# Fitting a nanobody to a ribosomal protein surface

A surface that mixes acidic, basic and nonpolar groups poses a chemical problem. Covering its nonpolar parts also strips water from their polar neighbors, and a binder has to repay that cost with well-placed partners. Our target, a ribosomal protein eL8/eL30/eS12/Gadd45 domain-containing protein from Lactobacillaceae, presents such a mixture across its helices, loops and C-terminal end.

Target sequence: MTNQEKAQQLLGLVRRAGQLTTGEQFTLASIRDRSAKLVILANDASDNTLKQFRDKTASYQISLDETFTKADLSAAIGMKRTVVAIKDAGFADKLKALLS

Starting binder, a 125-residue nanobody: DVQLVESGGGLVQPGGSLRLSCAASGFTFSIAGMGWFRQAPGKEREFIGAIKLKIGFKYYAISERGRFTISRDNSKNTLYLQMNSLRPEDTAVYYCAAIKKLFLSPYLPENYSYWGQGTLVTVSS

Folding the sequences together gives this model.
């Protein structure tokens, strides 16, 4: 199983553990208050969405990953989403190791 | 010592293509990614694209998608930038850079620890 496939499985666990923030406005809020430990942004998001999250995570020094398409991210968490944030530092660290 | 040496710059006509190379050597630290930037006269350094070295994922500046392609040759420890459909506004010094921390923003030049000296690309008009 590839590291990307392992990361998809881990994302499902993160959601079931209640450690996933979903939705654009909730994710932006979690970046601003720095509770987001890792933001995962679909690489096929619109240009405006890509710019918004690239700029915001850079400004607040929040880790950002763009490895997954919207389809792959949505399948991993069982709901249609373009962007999510990981609230738990331990899960975020495991995801970063897999997606490095 | 990490050293990055760009090559392949030169004069090219509008509509032409050019491939830049960045030879990397002297790794004494873990390097997570490499990127390309450019700087036109009187402007700040501009992000073009970057690659995660382990998984091969590529980032591109939104404005540069479609014309420029990053690739690498692990056997030669070399990063490439293929530039197509060149325009006079692509005239700049092109820089290769290396980033140590994988999840720092790769779009900001201040996050890169190592830089080449640059190679000049001139697109005649």
């Amino acid at each position: 199983m590839t590291n990307q496939e392992k990361a998809q499985q881990l994302l499902g666990l993160v959601r079931r553990a209640g450690q996933l923030t979903t939705g654009e406005q909730f994710t932006l809020a979690s970046i601003r208050d720095r509770s987001a430990k890792l933001v995962i942004l679909a690489n096929d998001a619109s240009d405006n969405t890509l710019k918004q999250f690239r700029d915001k995570t850079a400004s607040y020094q929040i880790s950002l990953d763009e490895t997954f398409t919207k389809a792959d991210l949505s399948a991993a968490i069982g709901m249609k989403r373009t962007v999510v944030a990981i609230k738990d530092a331990g899960f975020a660290d495991k995801l970063k190791a897999l997606l490095s | 010592d990490v050293q990055l040496v760009e090559s392949g710059g030169g004069l090219v006509q509008p509509g032409g293509s050019l491939r830049l190379s960045c030879a990397a050597s002297g790794f004494t630290f873990s390097i997570a990614g490499m990127g390309w930037f450019r700087q036109a006269p009187g402007k700040e350094r501009e992000f073009i694209g970057a690659i995660k070295l382990k998984i091969g994922f590529k980032y591109y500046a939104i404005s540069e998608r479609g014309r420029f392609t990053i690739s690498r040759d692990n056997s030669k420890n070399t990063l490439y930038l293929q530039m197509n459909s060149l325009r006079p506004e692509d005239t700049a010094v092109y820089y290769c850079a290396a980033i140590k921390k994988l999840f720092l923003s790769p779009y900001l030049p201040e996050n890169y620890s190592y830089w080449g000296q640059g190679t000049l690309v001139t697109v005649s008009s």

All structures and outcomes here are a structural model's predictions, plausible but unverified by experiment. Numbering is sequential along each chain and follows no antibody scheme. Each mutant is made from, and compared with, the best design so far, called the incumbent.

## CDR2 and the other binding loops

The first mutant carries F57Q in the binder's CDR2, replacing a ring that rests against target N43, E66 and T67. On this target it is a probable wash, and the starting design stays. Glutamine loses N43 but still lies against E66 and T67, adding a hydrogen bond to the E66 backbone. That bond may compensate for the missing ring.

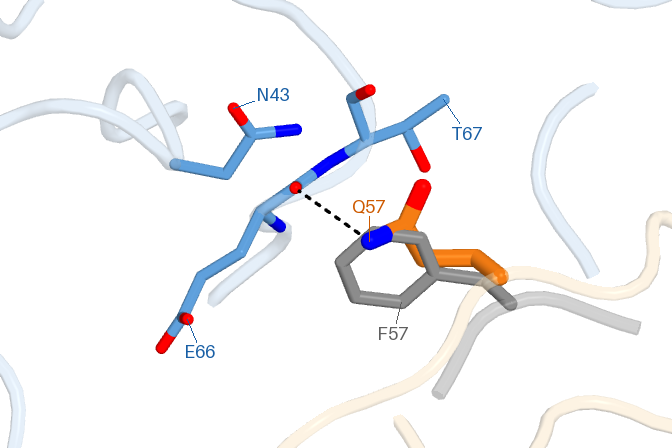
F57Q, with the old side chain gray, the new one orange, and target N43, E66 and T67 blue. In every panel, a dashed line is a polar contact in that particular model; the discussion ignores those that don't recur across predictions.

F57P+L102V changes the same ring along with binder L102, a CDR3 residue touching target S100. When you put this pair into the binder, predicted affinity falls, so neither change is kept. P57 has no lasting contact, and V102 only grazes target L64. Lost packing or proline's backbone constraint could be responsible, but the two changes cannot be separated.

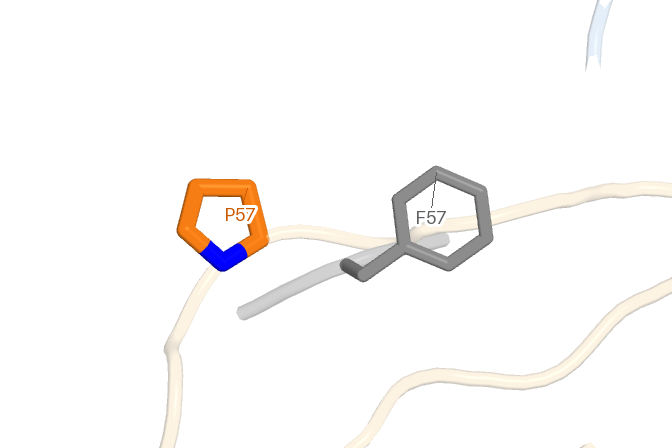
F57P, with the old binder laid onto the new pose and no target residue near enough to draw.

F29S+K58I changes binder residues in CDR1 and CDR2, neither in steady contact with the target. The verdict is probably a better binder, and this mutant becomes the incumbent. The new side chains also stay clear of the target, so their contacts do not explain the gain. Either might influence how the loops sit.

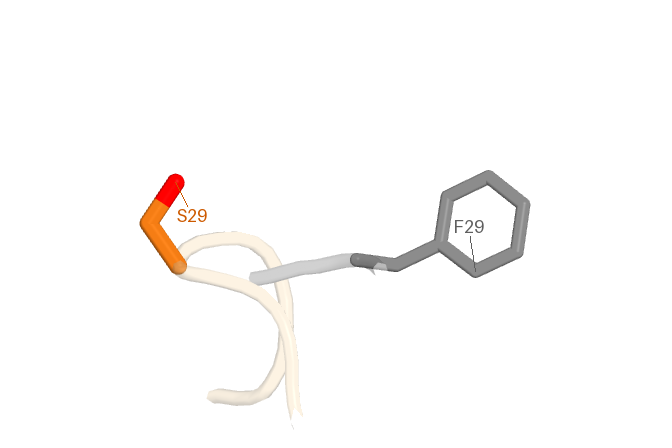
F29S, with the old binder laid onto the new pose and no target residue within drawing range.

L102P replaces a binder leucine that, in this incumbent, no longer holds on to the target. When it is modeled, the complex is strongly destabilized, and leucine stays. P102 meets target K96, and binder Y59 and L104 gain contacts. However, binder K52 loses its salt bridge to target D65, while binder K54 and I55 leave target S100 and L99, respectively. Proline may reshape CDR3 at the expense of CDR2's fit.

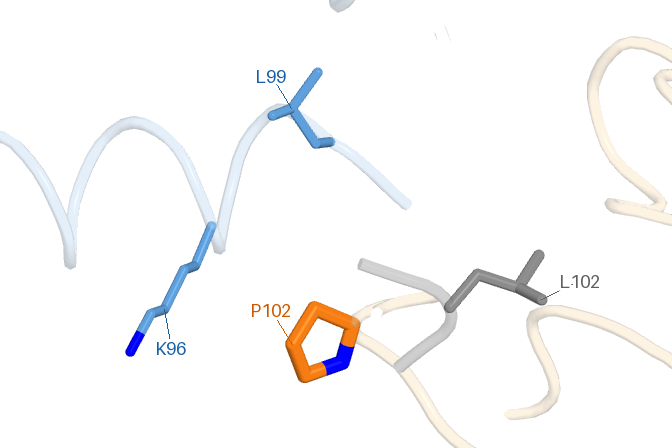
L102P beside target K96 and L99, with the old binder laid onto the new pose.

Next comes K52L+S105W. Binder K52 pairs with target D65, hydrogen-bonds to T67 and the L99 backbone, and touches S100; binder S105 just brushes target A58. If tested, this mutant should come out far behind the incumbent, and it is dropped. The model finds no reliable placement for it. Leucine cannot replace lysine's polar bonds, and tryptophan may be too bulky, so either change could be at fault.

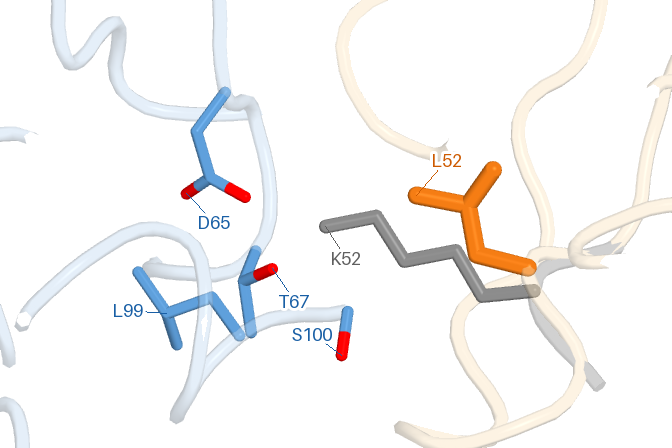
K52L laid onto the earlier design's pose, with target D65, T67, L99 and S100.

## CDR3 and the flanks of the site

K101D reverses the charge of a binder CDR3 residue that has no regular partner on the target. The prediction is an improvement, and K101D joins F29S+K58I in the incumbent. D101 finds no partner either, leaving the gain unexplained by contacts. A longer-range electrostatic effect or a shift in loop shape is possible.

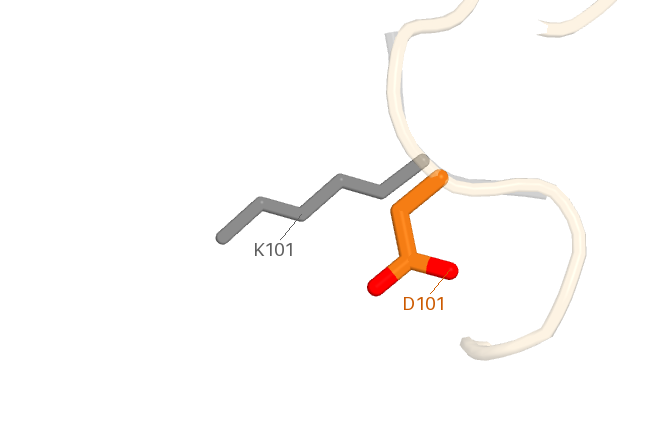
K101D, with no target residue close enough to draw.

Consider I55L+Y107R. Binder I55 lies against target L99 and S100, sharing a backbone hydrogen bond with the latter. Binder Y107 rests on target R54 and L64 and hydrogen-bonds to E66. With this pair in the binder, predicted affinity falls sharply, and the incumbent stands. L55 keeps L99 and the backbone bond, but R107 puts a positive charge beside target R54. Binder F57, Y60 and I62 also lose contacts. Repulsion is a plausible cause, though I55L may contribute.

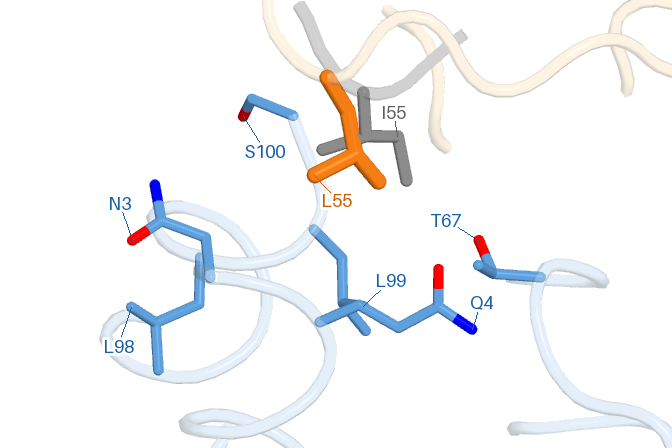
I55L among target N3, Q4, T67, L98, L99 and S100.

D101N+L104I changes binder D101, which has no steady contact, and L104, which skims target Q61, I62 and S63. This is probably a neutral change and is not adopted. N101 remains free of the target, while I104 settles against S63. Unless the two effects cancel, position 101 does not need a negative charge, and the earlier gain may have come from removing lysine.

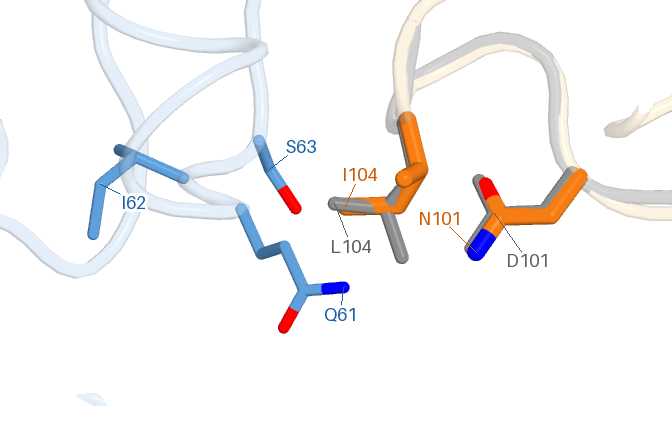
D101N+L104I, with target Q61, I62 and S63.

## The rings facing the target loop

F103Y adds a hydroxyl to a binder ring that sits among target S63, D65, K96, L99 and S100. The F103 backbone also hydrogen-bonds to that of target L64. In the model the complex is destabilized, so phenylalanine stays. Y103 touches target L38, S63, L64, D65 and K96, but loses L99, S100 and the backbone bond. Accommodating the hydroxyl seems to shift the whole residue.

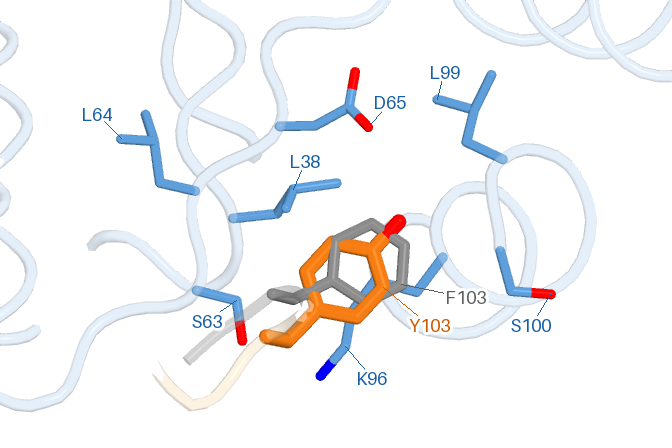
F103Y among target L38, S63, L64, D65, K96, L99 and S100.

F57L returns to the binder ring covering target N43, E66 and T67. In a test it should finish far behind the incumbent, and it is not kept. L57 reaches only T67; elsewhere, binder I55 loses target L99 and binder F103 picks up target L38. Since glutamine is tolerated in the starting design, reaching E66 appears to matter more here than being hydrophobic.

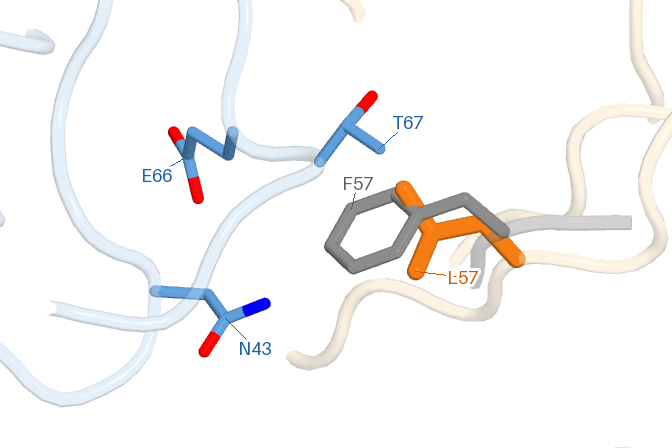
F57L beside target N43, E66 and T67.

F103L puts a branched side chain in place of the binder ring that spans from target S63 and D65 to the C-terminal end. A large impairment is probable, and the incumbent is unchanged. L103 retains only target K96 and loses the backbone bond to L64. Leucine apparently lacks the reach and flat face needed to bridge these parts of the target.

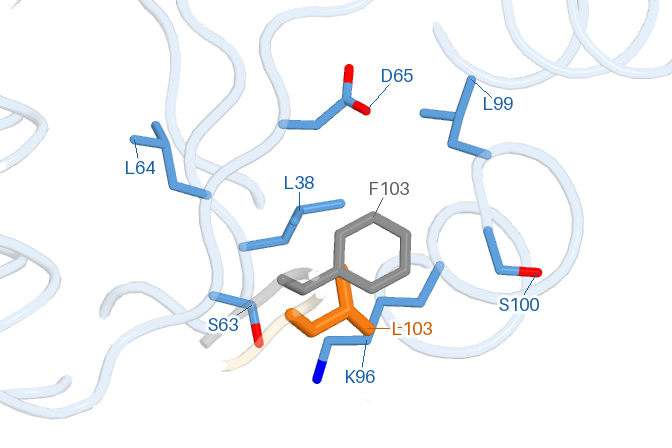
F103L with target residues including S63, L64, D65, K96 and L99.

F103R+Y107F changes that bridging ring and removes the hydroxyl from binder Y107, the hydrogen-bond partner of target E66. When you put both into the binder, expected affinity drops steeply, and the pair is discarded. The predicted arrangement is too uncertain to yield contacts. Arginine may sit poorly beside target K96 and L99, but its effect is not isolated.

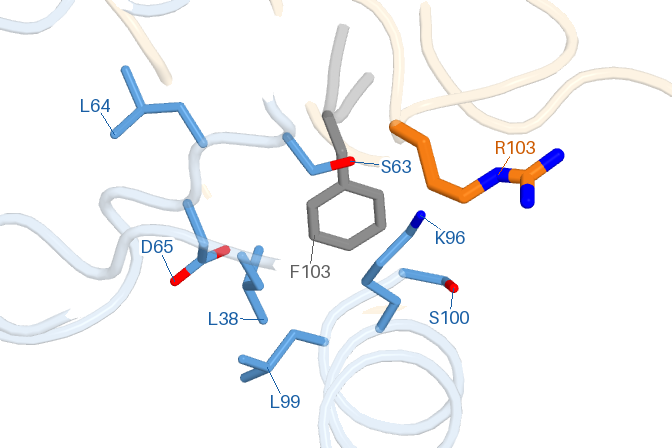
F103R laid onto the earlier design's pose, with target residues including D65, K96 and L99.

F57A+P106L trims the binder ring over target N43, E66 and T67 and replaces a CDR3 proline with no persistent contact. The result is probably a much worse binder and is set aside. A57 scarcely reaches T67. Binder Y59, L102 and F103 gain contacts, but binder K52 loses its bond to target T67, and F103 leaves target D65. This again fits a need to reach E66, although removing proline could also loosen CDR3.

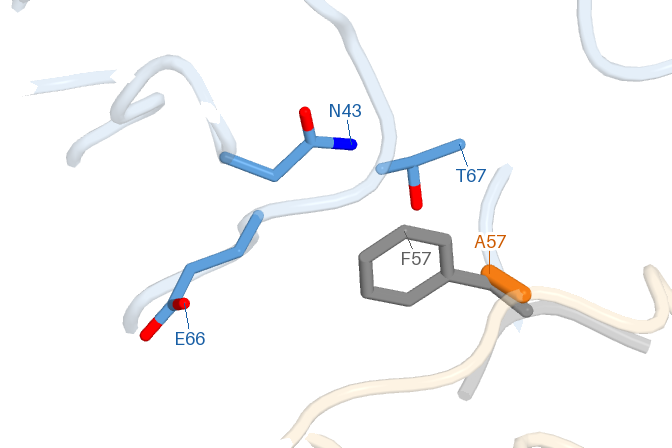
F57A beside target N43, E66 and T67.

## Along CDR3

S105M+Y107F changes binder S105, which rests on target A58, and Y107, which meets target R54, L64 and E66. When the pair is modeled, the complex is less stable, so neither is retained. M105 reaches Q61 as well as A58, while F107 keeps R54 and L64 but cannot hydrogen-bond to E66. The cost could lie in the missing hydroxyl, methionine's bulk, or both.

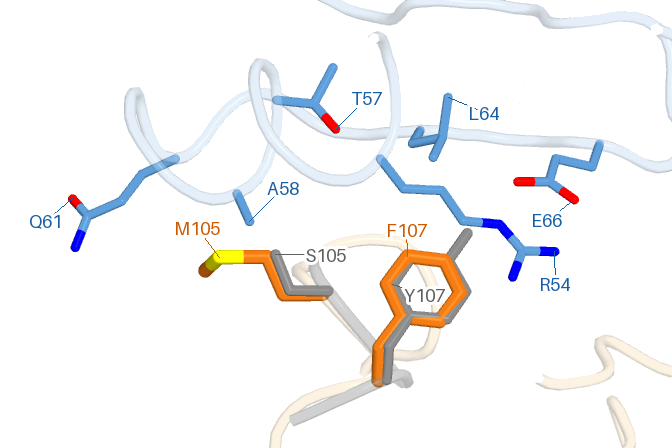
S105M+Y107F, with target R54, T57, A58, Q61, L64 and E66.

L104N puts a small amide where binder leucine lightly touches target Q61, I62 and S63. If tested, it should come out about level with the incumbent, which stays. N104 makes no steady contact, suggesting that leucine contributes little here. Binder Y107 also loses its hydrogen bond to target E66, a caution against treating that bond as essential.

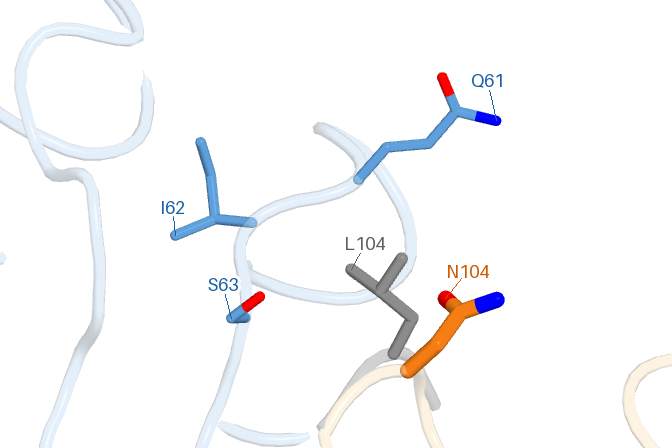
L104N beside target Q61, I62 and S63.

L104Q+S113D changes the same lightly engaged leucine and binder S113, which has no stable contact with the target. The pair is a probable wash and is not carried forward. Q104 hydrogen-bonds to target S63, while D113 finds no partner. An exposed hydrogen bond often gains little because it replaces one to water, which may be the case here.

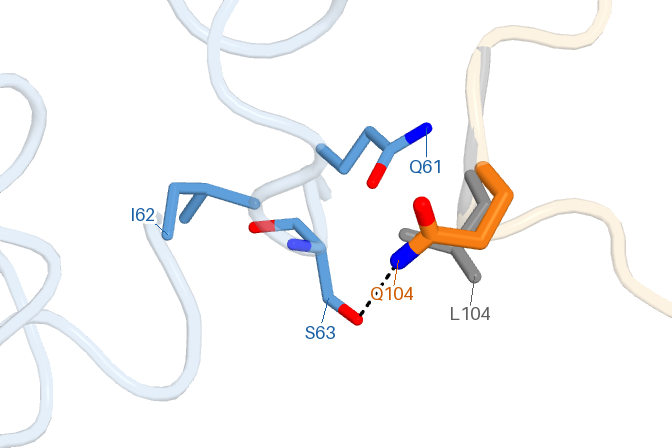
L104Q beside target Q61, I62 and S63.

I99R introduces a long, charged side chain at a binder position without steady target contact. With this change, computed affinity falls greatly, and isoleucine stays. R99 does not engage the target either. Binder L102 and Y107 gain contacts, but binder F103 loses target D65 and its backbone bond to L64, and binder I55 loses target L99. Isoleucine may support the loop shape that positions F103.

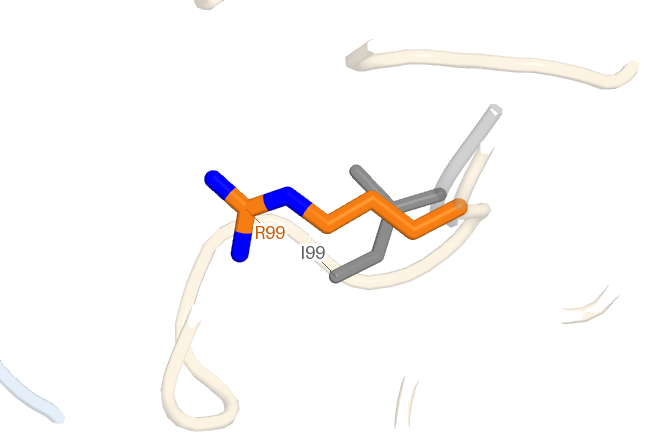
I99R, with no target residue near enough to draw.

F103D+S105F replaces the binder ring lying between target S63, D65 and the C-terminal end, and enlarges the binder serine against target A58. This is probably a far weaker binder, and the incumbent remains. No trustworthy arrangement of the complex emerges. Aspartate removes the ring and could repel target D65, while F105 could crowd A58; their shares are unknown.

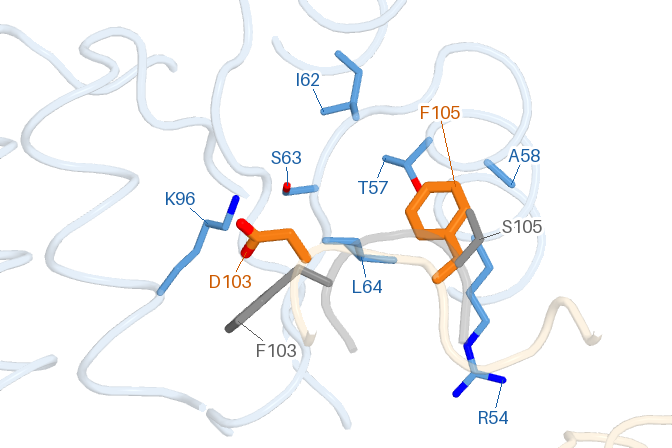
F103D+S105F laid onto the earlier design's pose, with target R54, T57, A58, I62, S63, L64 and K96.

## The interface as a whole

The best design overall carries F29S+K58I+K101D and is predicted to bind far better than the start.

Final sequence: DVQLVESGGGLVQPGGSLRLSCAASGFTSSIAGMGWFRQAPGKEREFIGAIKLKIGFIYYAISERGRFTISRDNSKNTLYLQMNSLRPEDTAVYYCAAIKDLFLSPYLPENYSYWGQGTLVTVSS

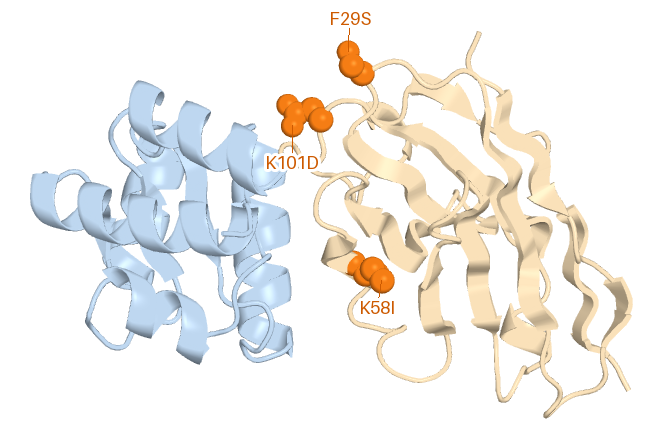
The final complex, with the target pale blue, the binder pale orange, and side chains that differ from the start as orange spheres.

The predictions favor phenylalanine at binder position 103, bridging the target's loop and C-terminal end while its backbone bonds to target L64. At binder 57 they favor a side chain that reaches target E66, as phenylalanine and glutamine do.

Binder K52 supplies a positive partner for target D65, I55 a nonpolar one for target L99, S105 a small one for target A58, and Y107 a ring against target R54 and L64. The evidence for keeping these comes only from paired changes. The binder's framework adds contacts that no change probes directly: Y60 with target R54, I62 with target D47, L50 and K51, and R65 in a salt bridge with target D47.

Binder position 104 appears to accept both polar and nonpolar side chains, and 101 appears to prefer aspartate or asparagine to lysine. The predictions disfavor leucine at 57 or 103, tyrosine at 103, proline at 102, arginine at 99 and, less certainly, positive charge beside target R54. They favor preserving the central contacts and seeking gains at loop positions that do not touch the target, provided those contacts stay in place.